Designing an antibody Fv against a Microthrixaceae PIN domain-containing protein

The starting design is an antibody Fv that sits across helices and loops of a PIN domain-containing protein from Microthrixaceae. All structures and outcomes here are computed, and none comes from an assay.

Target: MRLLVDTHVWLWWLAGEPLSKKAADLVADPVNEVWLSSASVWEAAIKASLGKLDVPEGALDASLGFDELAIRWAHAEAVKELPLHHRDPFDRMIIAQAQVESMTIVTRDHQFDAYEVQLVAA

Starting design: VH: EVKLDETGGGLVQPGRPMKLSCVASGFSITSFIMNWVRQSPEKGLEWVAQILNKKYNYETYYSDSVKGRFTISRDDSKSSVYLQMNNLRAEDMGIYYCTSERPITNYWGQGTLVTVSA VL: DVVMTQTPLSLPVSLGDQASISCRSSQSLLTSFGSDALHWYLQKPGQSPKLLIYKASNRYSGVPDRFSGSGSGTDFTLKISRVEAEDLGVYFCSQGLIGSRTFGGGTKLEIK

Co-folded model of the target and the binder:
């Protein structure tokens, strides 16, 4: 499987928070790919600059084993085709990327249920 | 089906070189950070060397006990990791494990025995 | 270098007993992210070490819930609520994951 962790799952992992058994088993399986979007890094950086999130130095170094999912024109363009279920541009980018790249999103956010995308509850 | 297979160990005289190989099967090592860890009765488990993935330019790290003597390398197209060991010493003796790691994933091979004997 | 000290070195038990293993580090392992960079491994006889607990308290995939990790900073504990025969072997704590890492000297869990 090609797994795309959302921003919260990434930050919980940094903090040592447990995943669900199903999500942990999938991430632990070496046949699965585990991806982190540039959109998640961008969201965390904006929140940190606004004082709304404490993201310590070295967060990316601590995430060395994630595959980086860069934002491409195809991803950005695909956002316009998404239903307007919520306004968060970072979540909308992650959903669009998962659709374009045929990835499964690992998340606890129930708002993702409204989109045509494969999900694993974190 | 998923495994890491170490080869190349054996008997070697002090001061001589040896090259270890590790071949991964059942998965791609491309995103993984790869290590060598050795185990001896005297020192227990000791980390030896690490090589990062392509995203981080395959940067390498070495324990102080092996710096300048050992070189870790990888060839992702062959699913392989290597440890070139030069100027071997008695204290380098032990079982050498290849390990693969990424977030929440950790795999160890079965190990290959390196014996350093005068 | 970070020194990892395990106690006891040998822990004889009867099957069904609770077991408790201690690990102490010479420096705080608490990261700026709020997690502890402390991990537990089990090496069964004739096998390589296998990850048991990561980041002090998280059970690795396939690890039974009778295993639990606790502690923070410099003092950590691994507990087994009811020891089974497959739990016998040598337990190691370790610090780090990326770059330099060190291991404890090991605790042998064995039958009385």

Numbering is sequential along each chain. Heavy-chain CDR-H3 lies against target Trp13, Val27, Gly65 and Phe66, while heavy-chain Val2, Phe27, Phe32 and Tyr107 gather around target Pro30. CDR-H2 meets target Leu64, and the light chain covers target Trp13 to Gly16 and the stretch from Pro56 to Ala62. Each design is compared with the parent, the best design so far.

Problem 1. Heavy-chain Pro103, in CDR-H3, rests on target Trp13, Gly65 and Phe66. What does P103L do? Solution. Predicted affinity rises, and this design becomes the parent. Leucine keeps those contacts and also reaches target Val27 and Val34, probably filling this hydrophobic patch more completely than the compact proline ring.

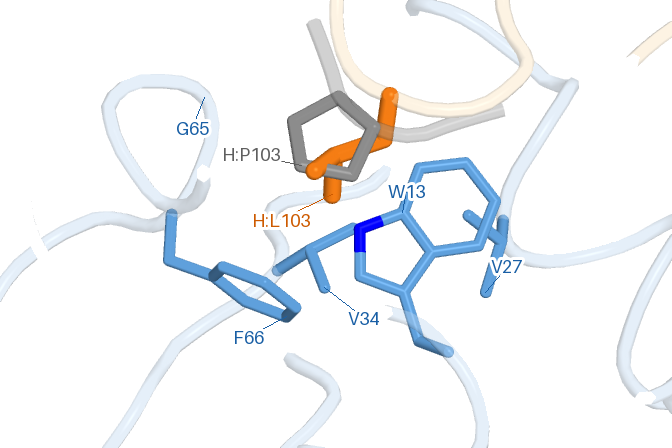
Heavy-chain P103L, with the old side chain gray, the new one orange, and target Trp13, Val27, Val34, Gly65 and Phe66 blue. In every panel, a dashed line is a polar contact in that particular model; some don't hold up in repeat predictions, and the text doesn't count them.

Problem 2. Heavy-chain Tyr56, in CDR-H2, touches target Leu64 and hydrogen-bonds to the Leu60 backbone. Light-chain Ser32, in CDR-L1, touches target Pro56. How does heavy-chain Y56R + light-chain S32E fare? Solution. Both replacements carry forward, because predicted affinity rises. Arg56 stays on Leu64 without the hydrogen bond, and Glu32 stays on Pro56. Arginine may suit the nearby acidic target Asp61, but the contacts do not establish which replacement helps.

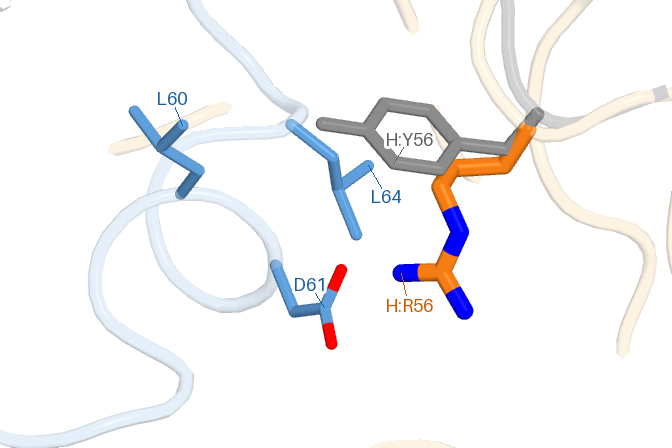
Heavy-chain Y56R beside target Leu60, Asp61 and Leu64.

Problem 3. In CDR-H1, heavy-chain Gly26 grazes target Val31 and Phe32 leans on target Pro30. What follows from G26L + F32L? Solution. Predicted affinity falls, so the parent stays. Leu26 still only grazes Val31, and Leu32 has no lasting target contact. Aromatic rings stack well against proline, so losing that pairing is a plausible cost.

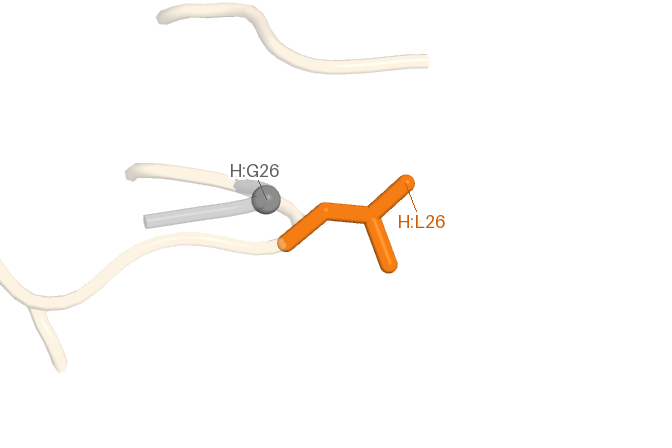
Heavy-chain G26L, with no target residue close enough to draw.

Problem 4. Heavy-chain Leu103 occupies the patch around target Trp13. Light-chain Ser35, in CDR-L1, touches target Ala15 and hydrogen-bonds to the Leu14 backbone. What about heavy-chain L103V + light-chain S35T? Solution. Predicted affinity falls sharply. Valine touches the same residues as leucine but, being shorter, may fit less snugly. Thr35 loses the hydrogen bond, and light-chain Asn58 loses its bond to the target Gly16 backbone. Either replacement could be responsible.

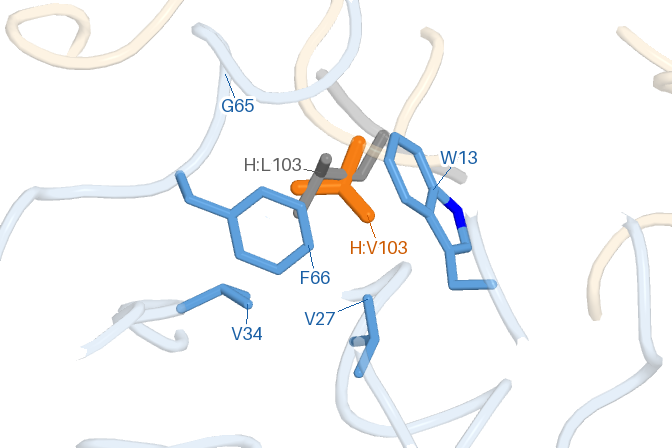
Heavy-chain L103V among target Trp13, Val27, Val34, Gly65 and Phe66.

Problem 5. Beside heavy-chain Leu103 in the hydrophobic patch, Ile104 lies on target Ala24, Val27 and Ala28. What is the effect of L103R + I104L? Solution. The result is a large fall in predicted affinity. Arg103 hydrogen-bonds to the target Gly65 backbone but leaves Val27, while Leu104 trades both alanines for Trp13. Placing a charge among nonpolar side chains probably costs more than the new bond returns, and the altered packing at 104 may add to the loss.

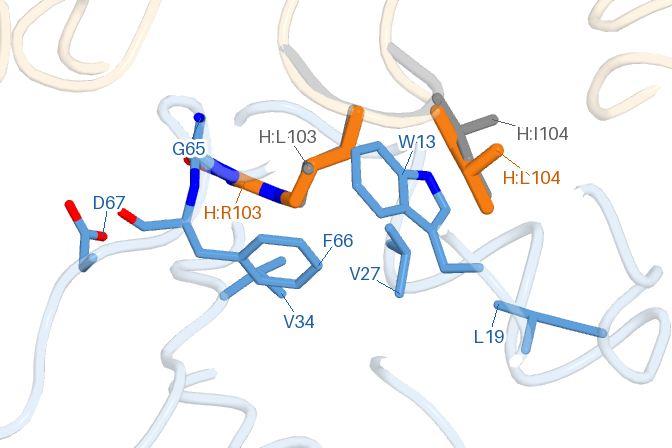
Heavy-chain L103R + I104L near target Trp13, Val27, Val34, Gly65 and Phe66.

Problem 6. Heavy-chain Phe27 touches target Pro30. Heavy-chain Thr105, in CDR-H3, touches target Ala28 and Pro30 and hydrogen-bonds to the Val27 and Ala28 backbone. How does F27H + T105I compare? Solution. Predicted affinity falls steeply. His27 still meets Pro30, and Ile105 lies against Val27, Ala28 and Pro30, but the hydrogen bonds disappear. Threonine's hydroxyl likely satisfies exposed backbone at the end of this target helix, although the histidine may share the blame.

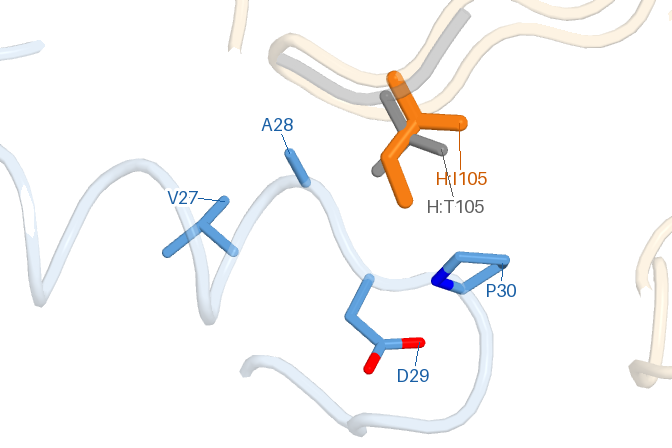
Heavy-chain T105I beside target Val27, Ala28, Asp29 and Pro30.

Problem 7. Heavy-chain Phe32 contacts target Pro30, and Leu103 spans the patch from target Trp13 to Val34. What happens with F32S + L103P? Solution. Here predicted affinity falls. Ser32 loses Pro30, and proline again misses Val27 and Val34, undoing the gain of design 1. A new hydrogen bond from heavy-chain Ser31 to target Asp67 apparently cannot compensate.

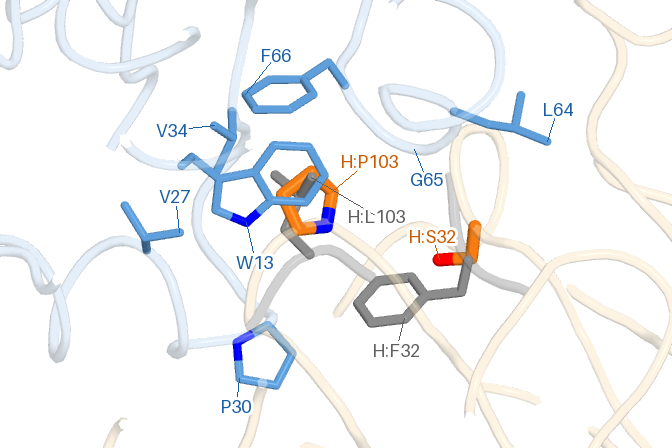
Heavy-chain L103P + F32S with target Trp13, Val27, Pro30, Val34 and Phe66.

Problem 8. Heavy-chain Ile33 and Arg56 both touch target Leu64, while light-chain Ser35 meets target Leu14 and Ala15. Where does heavy-chain I33V + R56F + light-chain S35N leave the design? Solution. It trails the parent, as predicted affinity falls. Val33 and Phe56 keep Leu64, Phe56 adds target Asp61, and Asn35 preserves serine's contacts. Heavy-chain Lys55 loses a hydrogen bond to the target Phe66 backbone, but no clear cause emerges.

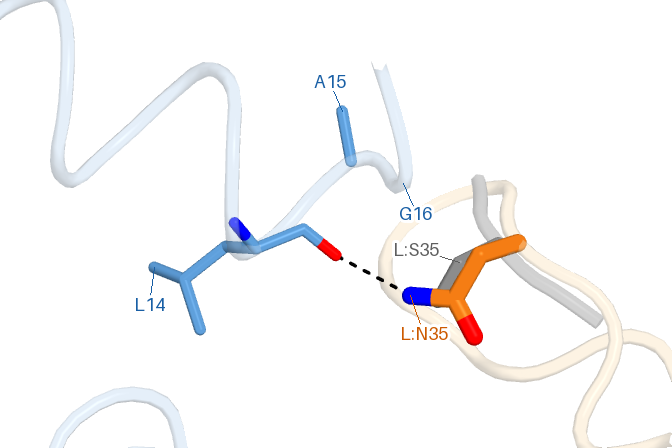
Light-chain S35N beside target Leu14, Ala15 and Gly16.

Problem 9. Light-chain Phe33, in CDR-L1, sits among target Leu14, Pro56, Gly58, Ala59 and Ala62. Light-chain Ser35 bonds to the Leu14 backbone, and heavy-chain Leu103 fills the Trp13 patch. What does heavy-chain L103M + light-chain F33Y + S35T give? Solution. Predicted affinity falls a long way. Met103 loses target Val27 and Gly65. Tyr33 hydrogen-bonds to the Gly58 and Ala59 backbone but leaves Leu14, and Thr35 loses its bond. Poorer nonpolar packing in both chains is a reasonable explanation, though no replacement is isolated.

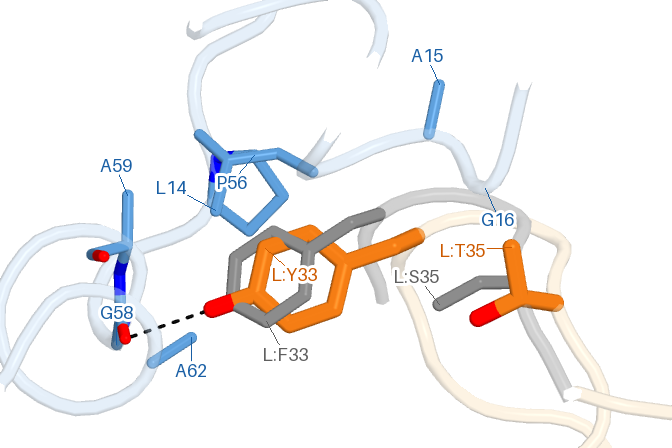
Light-chain F33Y + S35T near target Leu14, Ala15, Pro56, Gly58, Ala59 and Ala62.

Problem 10. Heavy-chain Lys55, in CDR-H2, hydrogen-bonds to the backbone of target Phe66, a residue Leu103 also touches within its patch. How does K55P + L103D perform? Solution. A large fall in predicted affinity follows. Pro55 makes no lasting contact, Asp103 retains only Trp13, and heavy-chain Ile104 leaves target Ala24 and Ala28. A short, charged carboxylate is probably a poor match for this nonpolar surface, and proline may also strain CDR-H2.

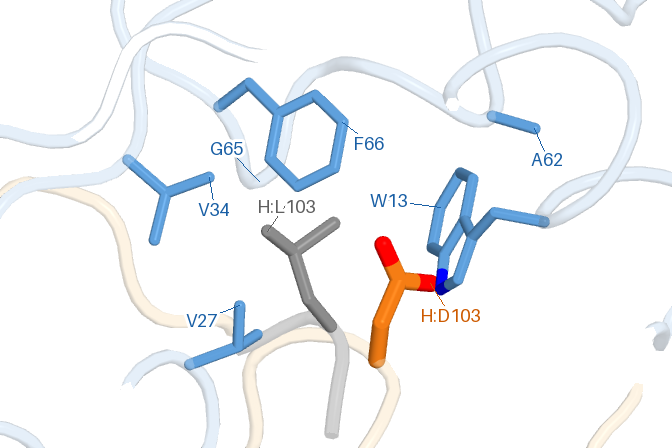
Heavy-chain L103D with target Trp13, Val27, Val34, Gly65 and Phe66.

Problem 11. Heavy-chain Met34 and light-chain Ala37 have no lasting target contact, whereas light-chain Ser35 touches target Ala15 and bonds to the Leu14 backbone. What comes of heavy-chain M34F + light-chain S35A + A37L? Solution. Predicted affinity rises, making this the new parent. Ala35 keeps Ala15 without the hydrogen bond, so that bond seems dispensable, and its loss alone is unlikely to explain designs 4 and 9. Phe34 and Leu37 stay off the target, while heavy-chain Arg102 gains bonds to the target Val27 and Asp29 backbone. The larger side chains may brace the loops, but credit cannot be divided.

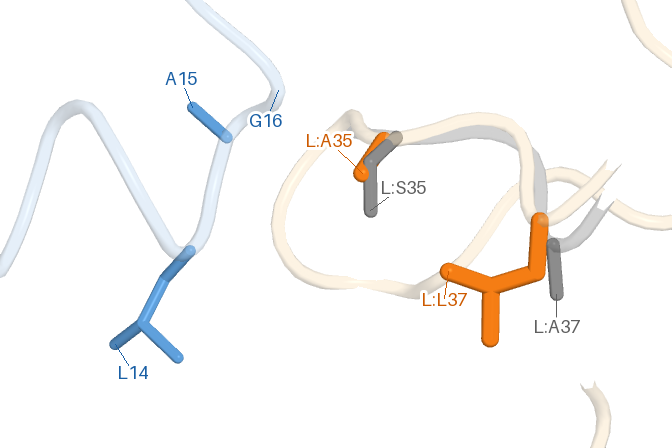
Light-chain S35A + A37L near target Leu14, Ala15 and Gly16.

Problem 12. Heavy-chain Gly26 only brushes target Val31. What does G26N do? Solution. Predicted affinity is about unchanged, and the parent stays. Asparagine also just brushes Val31, suggesting a peripheral position. That tolerance hints that F32L matters more than G26L in design 3.

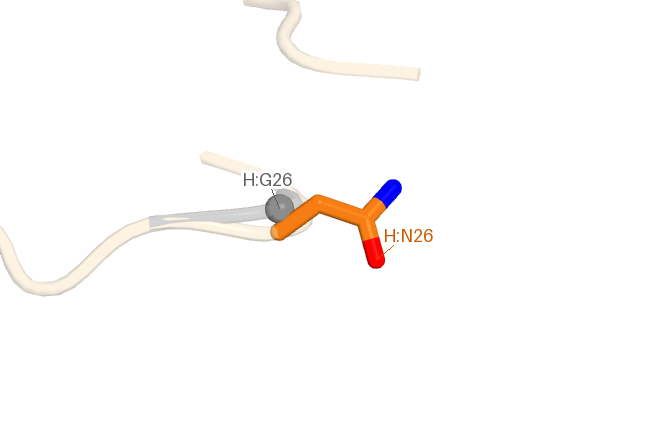
Heavy-chain G26N, with no target residue near enough to show.

Problem 13. Heavy-chain Phe32 touches target Pro30, light-chain Glu32 touches target Pro56, and light-chain Phe33 extends from target Leu14 to Ala62. How does heavy-chain F32I + light-chain E32D + F33V fare? Solution. Predicted affinity falls. Ile32 loses Pro30, Asp32 hardly reaches Pro56, and Val33 keeps only Leu14 and Pro56. The smaller side chains probably leave too much surface uncovered.

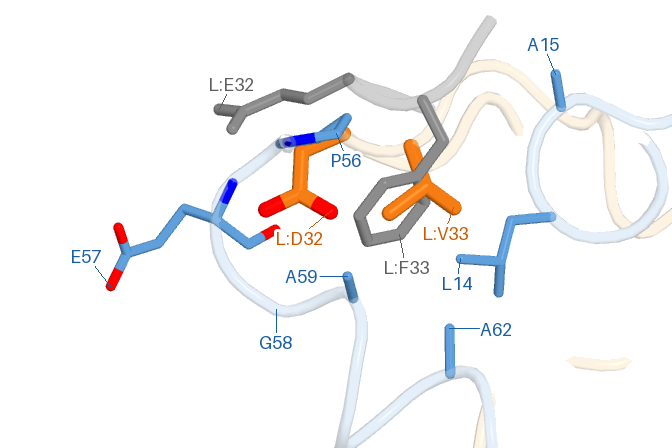
Light-chain F33V + E32D beside target Leu14, Pro56, Gly58, Ala59 and Ala62.

Problem 14. In this parent, heavy-chain Arg56 forms a salt bridge with target Asp61 and touches Leu64, and light-chain Glu32 rests on target Pro56. What results from heavy-chain R56F + light-chain E32A? Solution. Predicted affinity holds roughly level, so neither replacement is kept. Phe56 lies against Asp61 and Leu64, and Ala32 still meets Pro56. Heavy-chain Lys55 swaps its target Phe66 bond for a salt bridge with target Glu68. Neither removed charge appears essential, which cautions against explaining design 2 by charge alone.

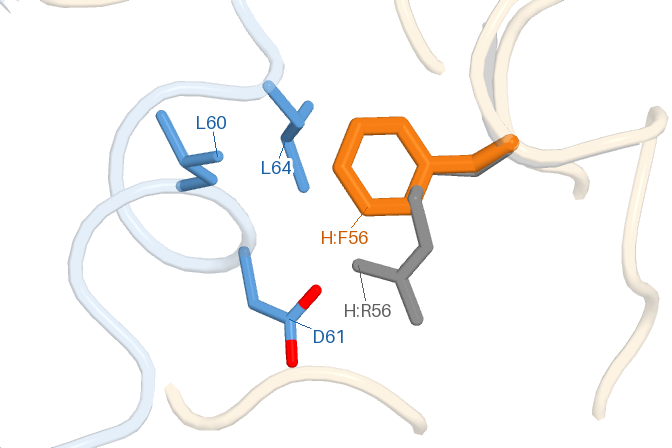
Heavy-chain R56F beside target Leu60, Asp61 and Leu64.

Problem 15. Light-chain Ala35 touches target Ala15. What is the effect of A35R? Solution. With this replacement, predicted affinity falls. Arginine keeps Ala15 and reaches target Gly16, yet forms no salt bridge with nearby Glu17. A long, charged side chain may pay to shed water here without finding a partner.

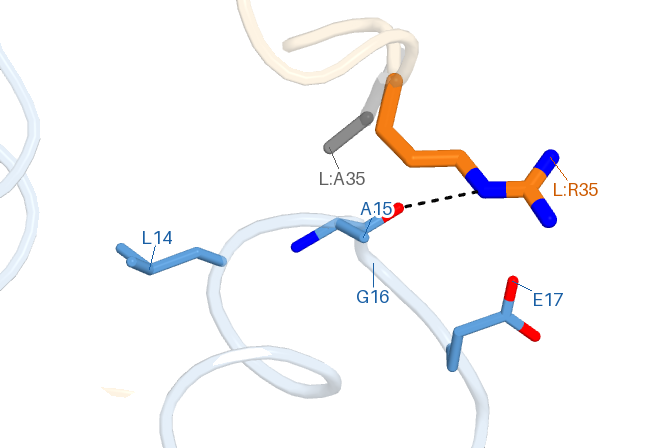
Light-chain A35R near target Leu14, Ala15, Gly16 and Glu17.

The best overall is design 11, which carries heavy-chain M34F + Y56R + P103L and light-chain S32E + S35A + A37L. Its predicted affinity is far above that of the starting design, and its interface is modelled with confidence.

Final design: VH: EVKLDETGGGLVQPGRPMKLSCVASGFSITSFIFNWVRQSPEKGLEWVAQILNKKRNYETYYSDSVKGRFTISRDDSKSSVYLQMNNLRAEDMGIYYCTSERLITNYWGQGTLVTVSA VL: DVVMTQTPLSLPVSLGDQASISCRSSQSLLTEFGADLLHWYLQKPGQSPKLLIYKASNRYSGVPDRFSGSGSGTDFTLKISRVEAEDLGVYFCSQGLIGSRTFGGGTKLEIK

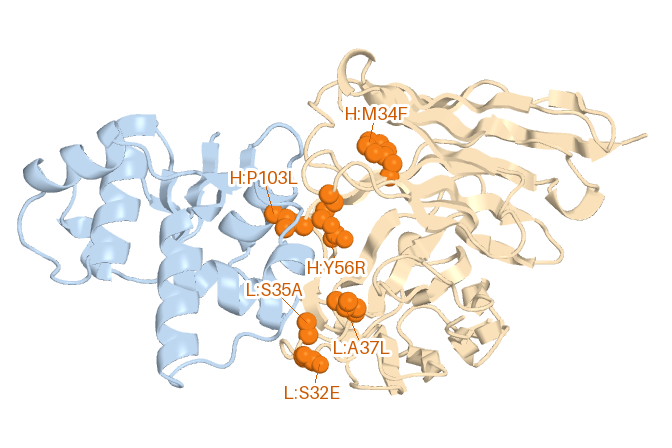
The whole final complex, with the target pale blue, the binder pale orange and side chains that differ from the start as orange spheres.

The predictions favor a binder that fills the target patch of Trp13, Val27, Val34, Gly65 and Phe66 with leucine at heavy-chain 103. Every design with a shorter, charged or more flexible residue there does worse, though only the comparison with proline is isolated. Around it, they favor heavy-chain Ile104 against the target helix, with Arg102 and Thr105 supplying hydrogen bonds to the backbone.

On the flanks, the predictions favor phenylalanine at heavy-chain 32 against target Pro30 and at light-chain 33 between target Leu14 and Ala62, although these positions only change alongside others. A small residue suits light-chain 35, and heavy-chain Phe34 and light-chain Leu37 may give indirect support. Heavy-chain 26 and 56 and light-chain 32 appear more tolerant. The changes to avoid are charge in the hydrophobic patch, loss of the flanking phenylalanines or the Thr105 hydroxyl, and arginine at light-chain 35.